# A nanobody against a clostridial penicillinase repressor

The starting design is a 124-residue nanobody modelled against the penicillinase repressor from Clostridia, with all three binding loops (CDRs) in contact.

Target: MNSKNKISEAELEIMKIVWERQEAVASSDIVGILKKRCGWEDTTVYTMLSKLVKKGALLREKKAVSYYSAALSEEEYTLEQTERLIDRLFSGDSRQLVSMLVENNKISREDIHSLRQFWEDETDG

Starting nanobody: QVQLVETGGGLVQPGGSLRLSCTASGFSSFGAAMNWVRQAPGKGLEWLSLIDVYNTFTSYADSVKGRFTISRDNAKNTLYLQMNSLQPDDTAVYFCARLQFGDSDDPLAYLAHWGQGTQVTVSS

Predicted structure:
């Protein structure tokens, strides 16, 4: 996994703020939240903001101060990461992921029945 | 599978207006920033405008700022471009495109899921 398509755990703290707000967020608000939550210095936060813009995860507009908005929704990011996981660890075969979860009791019996019924109704089409 | 369809192009006289639409099928929302891009005959791609997921952030190329307005209606999964004060050099095929997450120095490299385009011709 090269770094151009990955958001670090630290960078995700920034993304969570923007996703929760569901609007463009001033840089001072982001800095203030992360200083209180994580003790991060302003320069560390600005470096991460710059990297997230370069990665295409954030959009930046400079007005009186800089504002940042999400370039993709949290749902879209989650879907993309799940697809990459399936590609890398399961050779693009999502059945292998599901099989692992079933075989390791990570899915309830009721969920297994629902997934099987859903799959049977959908297959052979 | 995501499909984008642009409509609203046509022939217009200089100084005229057109409203382009981009509709999506195969998903319930544009889960990413949406863009308008154009390609004039024999030219490369020119990025024009961007709107964020939340409808709270827009950006425009200098060539269209003040004349073009991007908007989106998430309930209809539709993106719009209002084009006013059109001039002959606005003649192009206009595409909508969805932003794709990735690292690149080329702003167009972040765009994926392109429509087939709609022709706009500005001529007397």
């Amino acid at each position: 996994m090269n770094s151009k398509n990955k958001i670090s755990e630290a960078e995700l703290e920034i993304m969570k703020i923007v996703w929760e707000r569901q609007e463009a967020v001033a840089s001072s608000d982001i800095v203030g939240i992360l200083k209180k939550r994580c003790g991060w210095e302003d320069t560390t936060v600005y470096t991460m903001l710059s990297k997230l813009v370069k990665k295409g995860a954030l959009l930046r507009e400079k007005k009186a101060v800089s504002y940042y908005s999400a370039a993709l929704s949290e749902e879209e990011y989650t879907l993309e990461q799940t697809e990459r996981l399936i590609d890398r660890l399961f050779s693009g075969d999502s059945r292998q992921l599901v099989s692992m979860l079933v075989e390791n009791n990570k899915i309830s019996r009721e969920d297994i029945h629902s997934l099987r019924q859903f799959w049977e109704d959908e297959t052979d089409g | 599978q995501v499909q984008l369809v642009e409509t609203g192009g046509g022939l217009v006289q200089p100084g005229g207006s057109l409203r382009l639409s981009c509709t999506a099928s195969g998903f319930s929302s544009f889960g990413a920033a949406m863009n308008w891009v154009r390609q004039a005959p024999g030219k490369g791609l020119e990025w024009l405008s961007l709107i964020d997921v939340y409808n709270t952030f827009t950006s425009y190329a200098d060539s269209v700022k003040g004349r073009f307005t991007i908007s989106r209606d998430n309930a209809k999964n539709t993106l719009y471009l209002q084009m006013n004060s059109l001039q002959p050099d606005d003649t192009a095929v206009y595409f909508c495109a969805r932003l794709q997450f990735g690292d690149s120095d080329d702003p167009l490299a972040y765009l994926a899921h392109w429509g087939q385009g709609t022709q706009v011709t500005v001529s007397s």

CDR1 hydrogen-bonds to the target's backbone at Ala71 and Ser73, CDR2 covers the strands bearing Leu59 and Ser69, and CDR3 reaches helical Lys54, Lys55 and Glu76. Numbering is sequential along each chain, not by an antibody scheme. All structures and outcomes here are computed, not measured.

## Tyr54Val, Asp103Tyr and Ser104Asp

Binder Tyr54 rests against target Gln22 and Ala70. In CDR3, Asp103 meets target Lys4 and Lys54, and Ser104 grazes Lys54. Would you expect these mutations to help the binder engage?

No, they are predicted to hinder engagement severely. No reliable pose emerges, and the damage cannot be assigned to any one mutation.

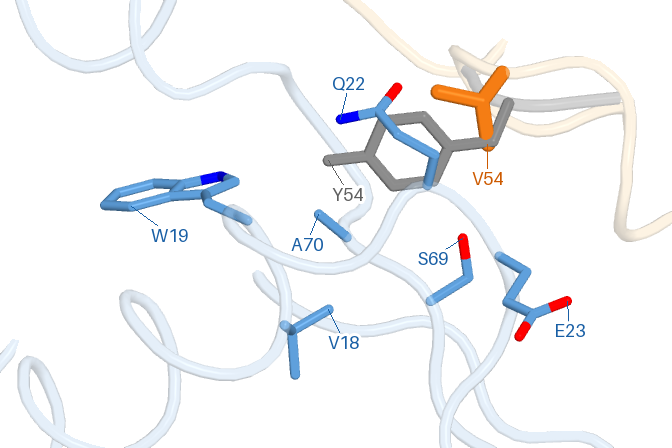
Tyr54Val near target Gln22 and Ala70, with the old side chain gray, the new one orange and target residues blue. In every panel, a dashed line is a polar contact in that particular model; only those that persist from model to model count as bonds in the text.

## Ala33Leu

In CDR1, Ala33 shares a backbone hydrogen bond with target Ala71. Does leucine render the binder less effective?

Yes, much less effective in the prediction, with no dependable placement. Backbone pairing needs a close approach, which a larger side chain probably obstructs.

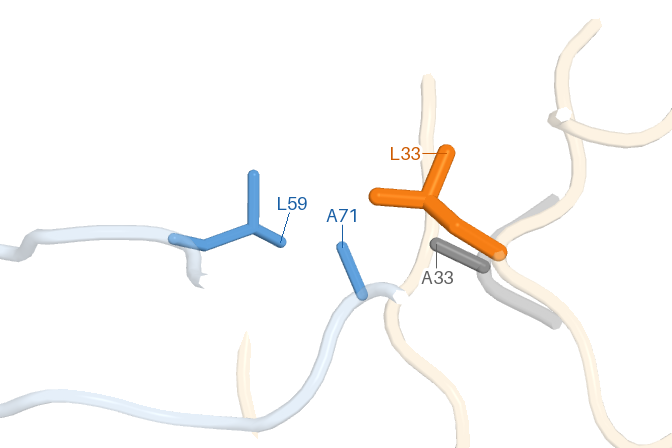
Ala33Leu beside target Leu59 and Ala71.

## Leu50Lys, Asp52Ser and Phe57Lys

In CDR2, Leu50 touches target Leu59, Asp52 hydrogen-bonds to target Ser69, and Phe57 covers both, along with Arg60 and Glu61. How does this variant compare in predicted affinity with the reference, the best design so far?

It falls far short, and its pose is uncertain. Lysines may be costly beside the target's nonpolar Leu59, though their effect is not isolated.

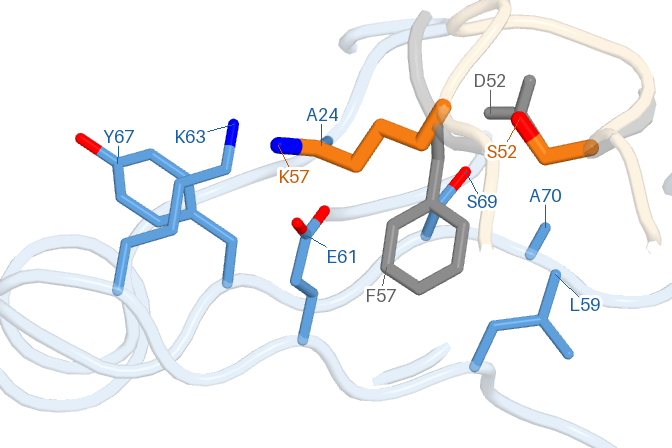
Phe57Lys and Asp52Ser, overlaid on the reference pose, near target Leu59, Glu61 and Ser69.

## Ala33Trp, Tyr54Gln and Gly102Phe

Binder Ala33 and Gly102 pair with the backbones of target Ala71 and Lys55 respectively, while Tyr54 lies against target Gln22 and Ala70. Should this variant be considered a downgrade?

Yes, a large predicted downgrade, without a trustworthy pose. Bulky rings may keep the backbones apart, and losing the tyrosine could also contribute.

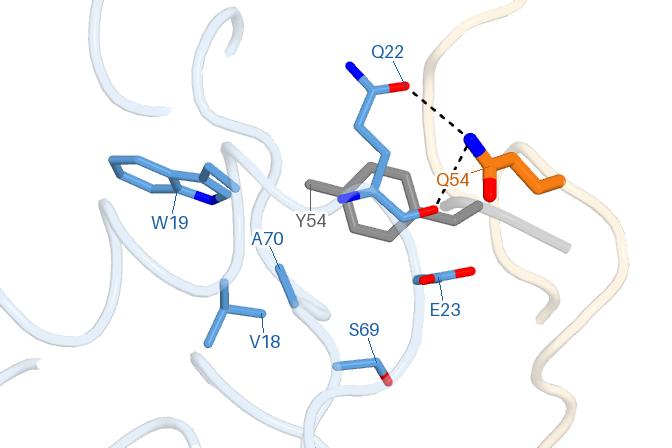
Tyr54Gln near target Trp19, Gln22 and Ala70.

## Ala33Val

Valine is a smaller step up from binder Ala33, the backbone partner of target Ala71. Is it harmful or helpful to the complex?

It is predicted to be harmful, though less so than leucine. The binder again lacks a reliable placement, suggesting that even modest branching crowds this position.

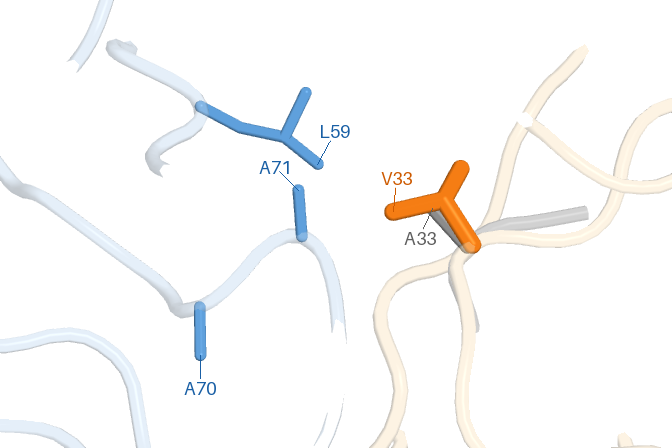
Ala33Val beside target Leu59, Ala70 and Ala71.

## Gly31Arg, Phe57His and Tyr110Asp

Binder Gly31 hydrogen-bonds to target Ser73, Phe57 covers the target's strands, and Tyr110 bonds to the backbone of target Lys54. Put plainly, do these mutations help or harm binding?

They harm predicted binding greatly, leaving no credible pose. Lost glycine flexibility, a more polar ring or the new negative charge could each be responsible.

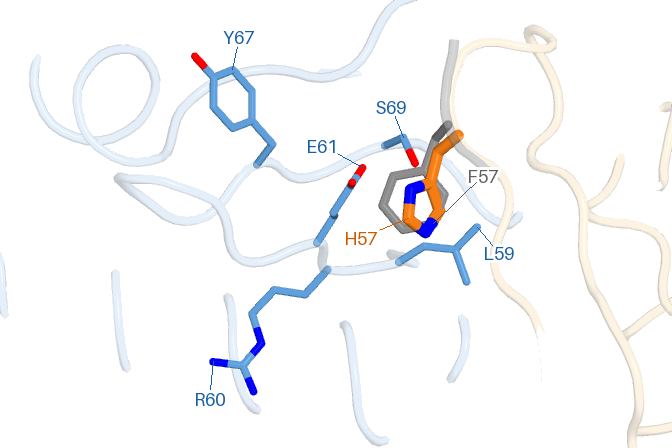
Phe57His near target Leu59, Arg60, Glu61 and Ser69.

## Phe101Asp

Phe101 in CDR3 nestles among target Asn5, Ile7, Lys55, Ala57, Leu72 and Tyr77. Would you expect aspartate to help engagement?

No, it is expected to hinder engagement badly, and the pose is unresolved. A short carboxylate probably pays to shed water in this partly nonpolar site, and nearby target Glu76 and Glu80 may repel it.

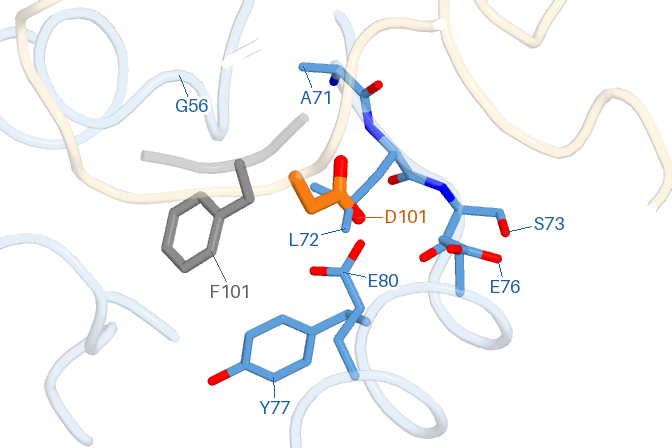
Phe101Asp, overlaid on the reference pose, near target Leu72, Glu76, Tyr77 and Glu80.

## Phe57Trp, Phe101Arg and Tyr110Ile

Binder Phe57 lies across the target's strands, Phe101 occupies the patch around target Leu72, and Tyr110 bonds to target Lys54. Does replacing them render the binder less effective?

No, it is predicted to be about equally effective, and the starting design remains the reference. Trp57 keeps target Leu59, Arg60 and Glu61, while Ile110 makes no lasting contact. Arg101 touches target Leu72, hydrogen-bonds to the backbone of Asn5 and forms a salt bridge with Glu80. Gains and losses may cancel.

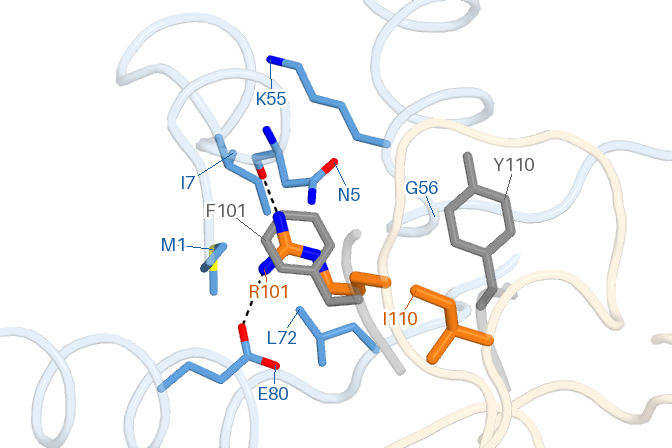
Phe101Arg and Tyr110Ile with target Asn5, Gly56, Leu72 and Glu80.

## Tyr54Val

This time the binder's Tyr54, lying against target Gln22 and Ala70, changes alone. How does the variant's predicted affinity compare with the reference?

It falls short, with no dependable pose. Valine probably cannot span the surface the ring covers. The loss is milder than when Asp103Tyr and Ser104Asp accompany it, suggesting that this pair adds harm.

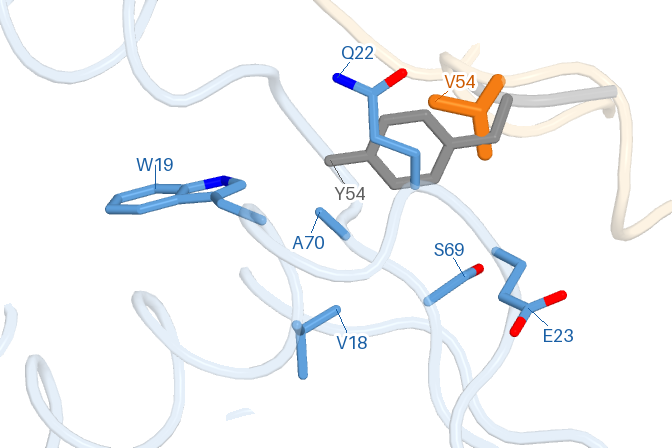
Tyr54Val near target Gln22, Glu23 and Ala70.

## Ala33Tyr, Tyr54Ala and Arg98Leu

Binder Ala33 pairs with target Ala71, Tyr54 leans on target Gln22 and Ala70, and Arg98 forms a salt bridge with target Glu76. Is this variant a downgrade?

Yes, a steep one by prediction, and it cannot be placed reliably. Crowding at 33 and lost packing at 54 would fit earlier variants, while the cost of removing the arginine is unknown.

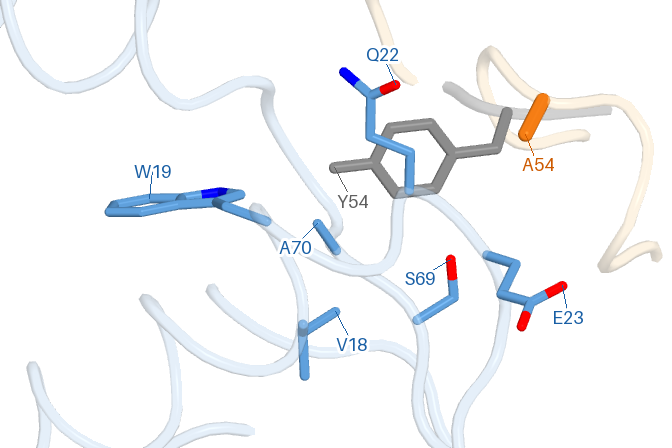
Tyr54Ala, overlaid on the reference pose, near target Gln22 and Ala70.

## Phe101Leu

Leucine replaces the binder's Phe101 ring, whose target neighbours include Ile7, Ala57, Leu72 and Tyr77. Is that harmful or helpful to the complex?

It is predicted to be very helpful, and this variant becomes the reference. Leu101 touches just target Ala57 and Leu72, but target Lys54 gains a hydrogen bond from the binder's Ser104 backbone, a salt bridge from Asp105 and packing from Tyr110. A smaller nonpolar side chain may let the rest of CDR3 settle closer.

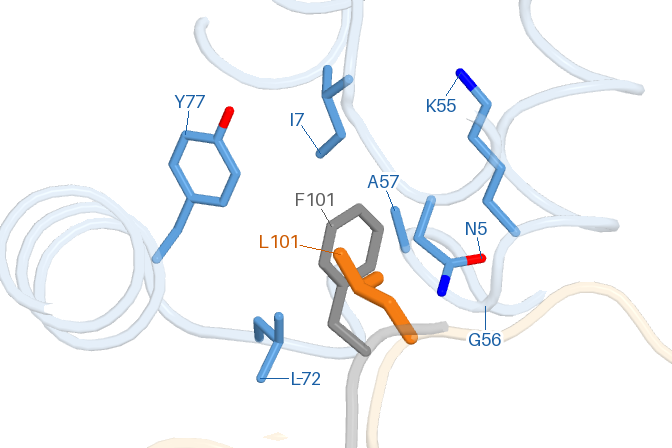
Phe101Leu among target Ile7, Ala57, Leu72 and Tyr77.

## Gln100Gly

Gln100 in CDR3 has no persistent contact with the target. Does glycine help or harm binding?

It harms predicted binding. Gly100 only brushes target Lys55 and Gly56, and binder Ser104 loses its bond to target Lys54. Added flexibility may unsettle the loop.

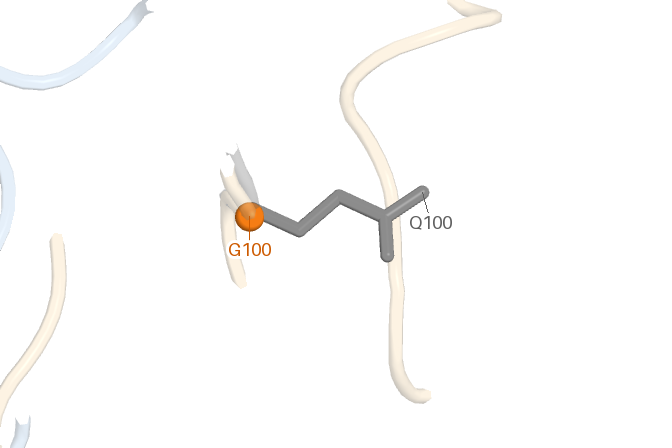
Gln100Gly, with no target residue near enough to draw.

## Ala32Phe

Ala32 in CDR1 lightly touches target Ala71 and Leu72. Would you expect phenylalanine to help engagement?

No, predicted engagement seems unaffected, and the mutation is not kept. Phe32 lies against target Leu72 and Glu76, but binder Arg98 loses its packing and salt bridge with Glu76, and Gly31 loses a hydrogen bond to target Ser73. The ring apparently trades old contacts for new.

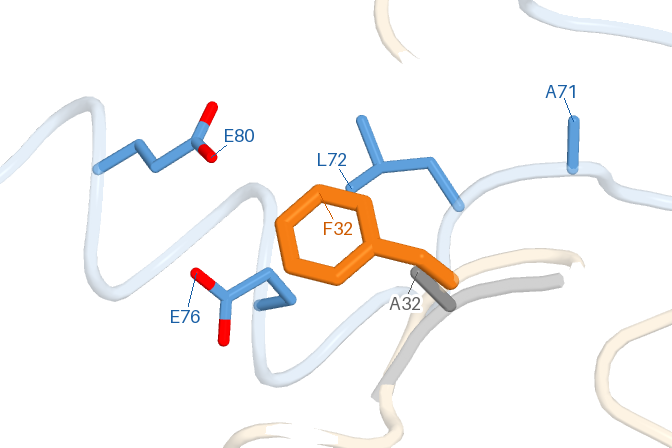
Ala32Phe near target Ala71, Leu72 and Glu76.

## Tyr110Glu

Binder Tyr110 now rests on target Lys54, Lys55 and Gly56 and bonds to the Lys54 backbone. Does glutamate render the binder less effective?

Yes, it is predicted to be far less effective. Despite the nearby lysines, Glu110 finds no stable partner, and binder Ser104 and Asp105 lose their bonds to Lys54. The ring probably supports this arrangement of CDR3, which the starting design lacks; that may explain why Ile110 is tolerated in the earlier combination.

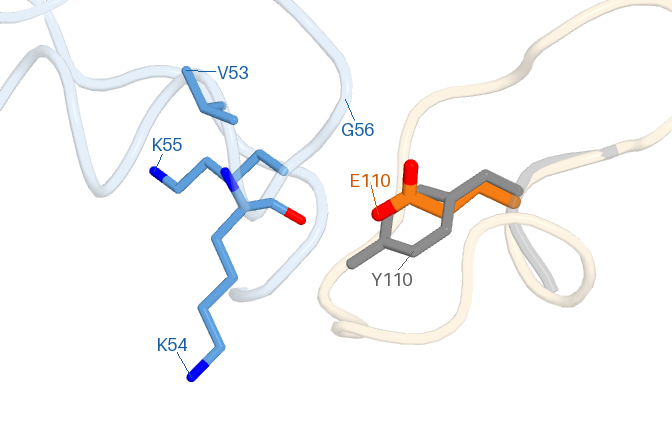
Tyr110Glu beside target Lys54, Lys55 and Gly56.

## Thr56Ser, Phe57Ile and Pro107Ile

In CDR2, Thr56 touches target Glu23, and Phe57 covers target Leu59, Arg60 and Glu61. Pro107 in CDR3 makes no lasting contact. How does this variant compare in predicted affinity?

It outperforms the reference and replaces it. Ser56 hydrogen-bonds to target Ser69 and the Ala24 backbone, and Ile57 fits against target Ala24, Leu59, Glu61, Tyr68 and Ser69. Binder Val53 gains a backbone bond with target Ala70, so smaller side chains may let CDR2 sit closer. Ile107 has no steady partner but could affect loop shape, and no single mutation can take the credit.

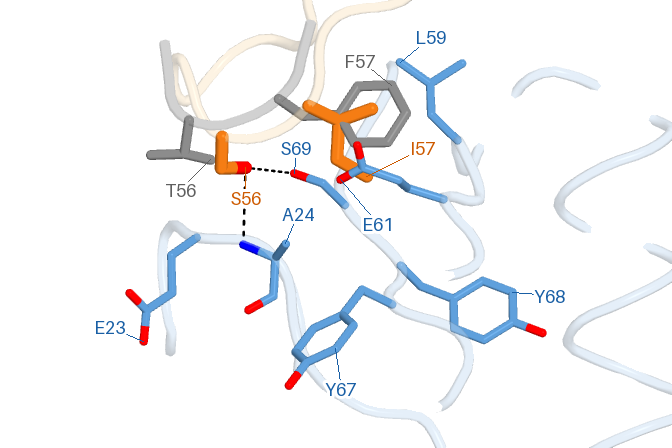
Phe57Ile and Thr56Ser among target Glu23, Ala24, Leu59 and Ser69.

## Thr56Ser, Phe57Ile, Phe101Leu and Pro107Ile together

The best design overall carries these four mutations. It is predicted to bind far better than the start, with moderate confidence in the modelled interface.

Final nanobody: QVQLVETGGGLVQPGGSLRLSCTASGFSSFGAAMNWVRQAPGKGLEWLSLIDVYNSITSYADSVKGRFTISRDNAKNTLYLQMNSLQPDDTAVYFCARLQLGDSDDILAYLAHWGQGTQVTVSS

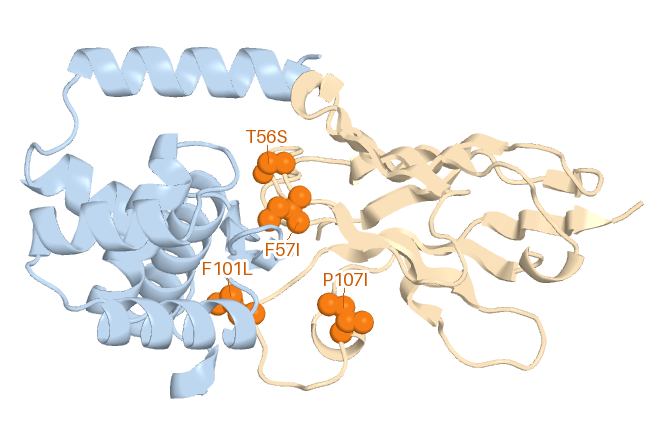
The whole final complex, with the target pale blue, the binder pale orange and the changed side chains as orange spheres.

## What this target wants

The predictions favor close backbone pairing, from binder Gly31, Ala33, Val53 and Gly102 to target Ser73, Ala71, Ala70 and Lys55 respectively. Over the target's strands, they favor the binder's Tyr54 ring and, as part of a combination, compact Ser56 and Ile57. Binder Leu50, Asp52 and Arg98 keep their contacts, though none is tested alone.

In CDR3, they favor a medium-sized nonpolar residue at 101 and tyrosine at 110, with Asp103, Ser104 and Asp105 gathered around target Lys54. They argue against enlarging binder Ala33, shortening Tyr54, putting glycine at 100, or placing an acid at 101 or 110.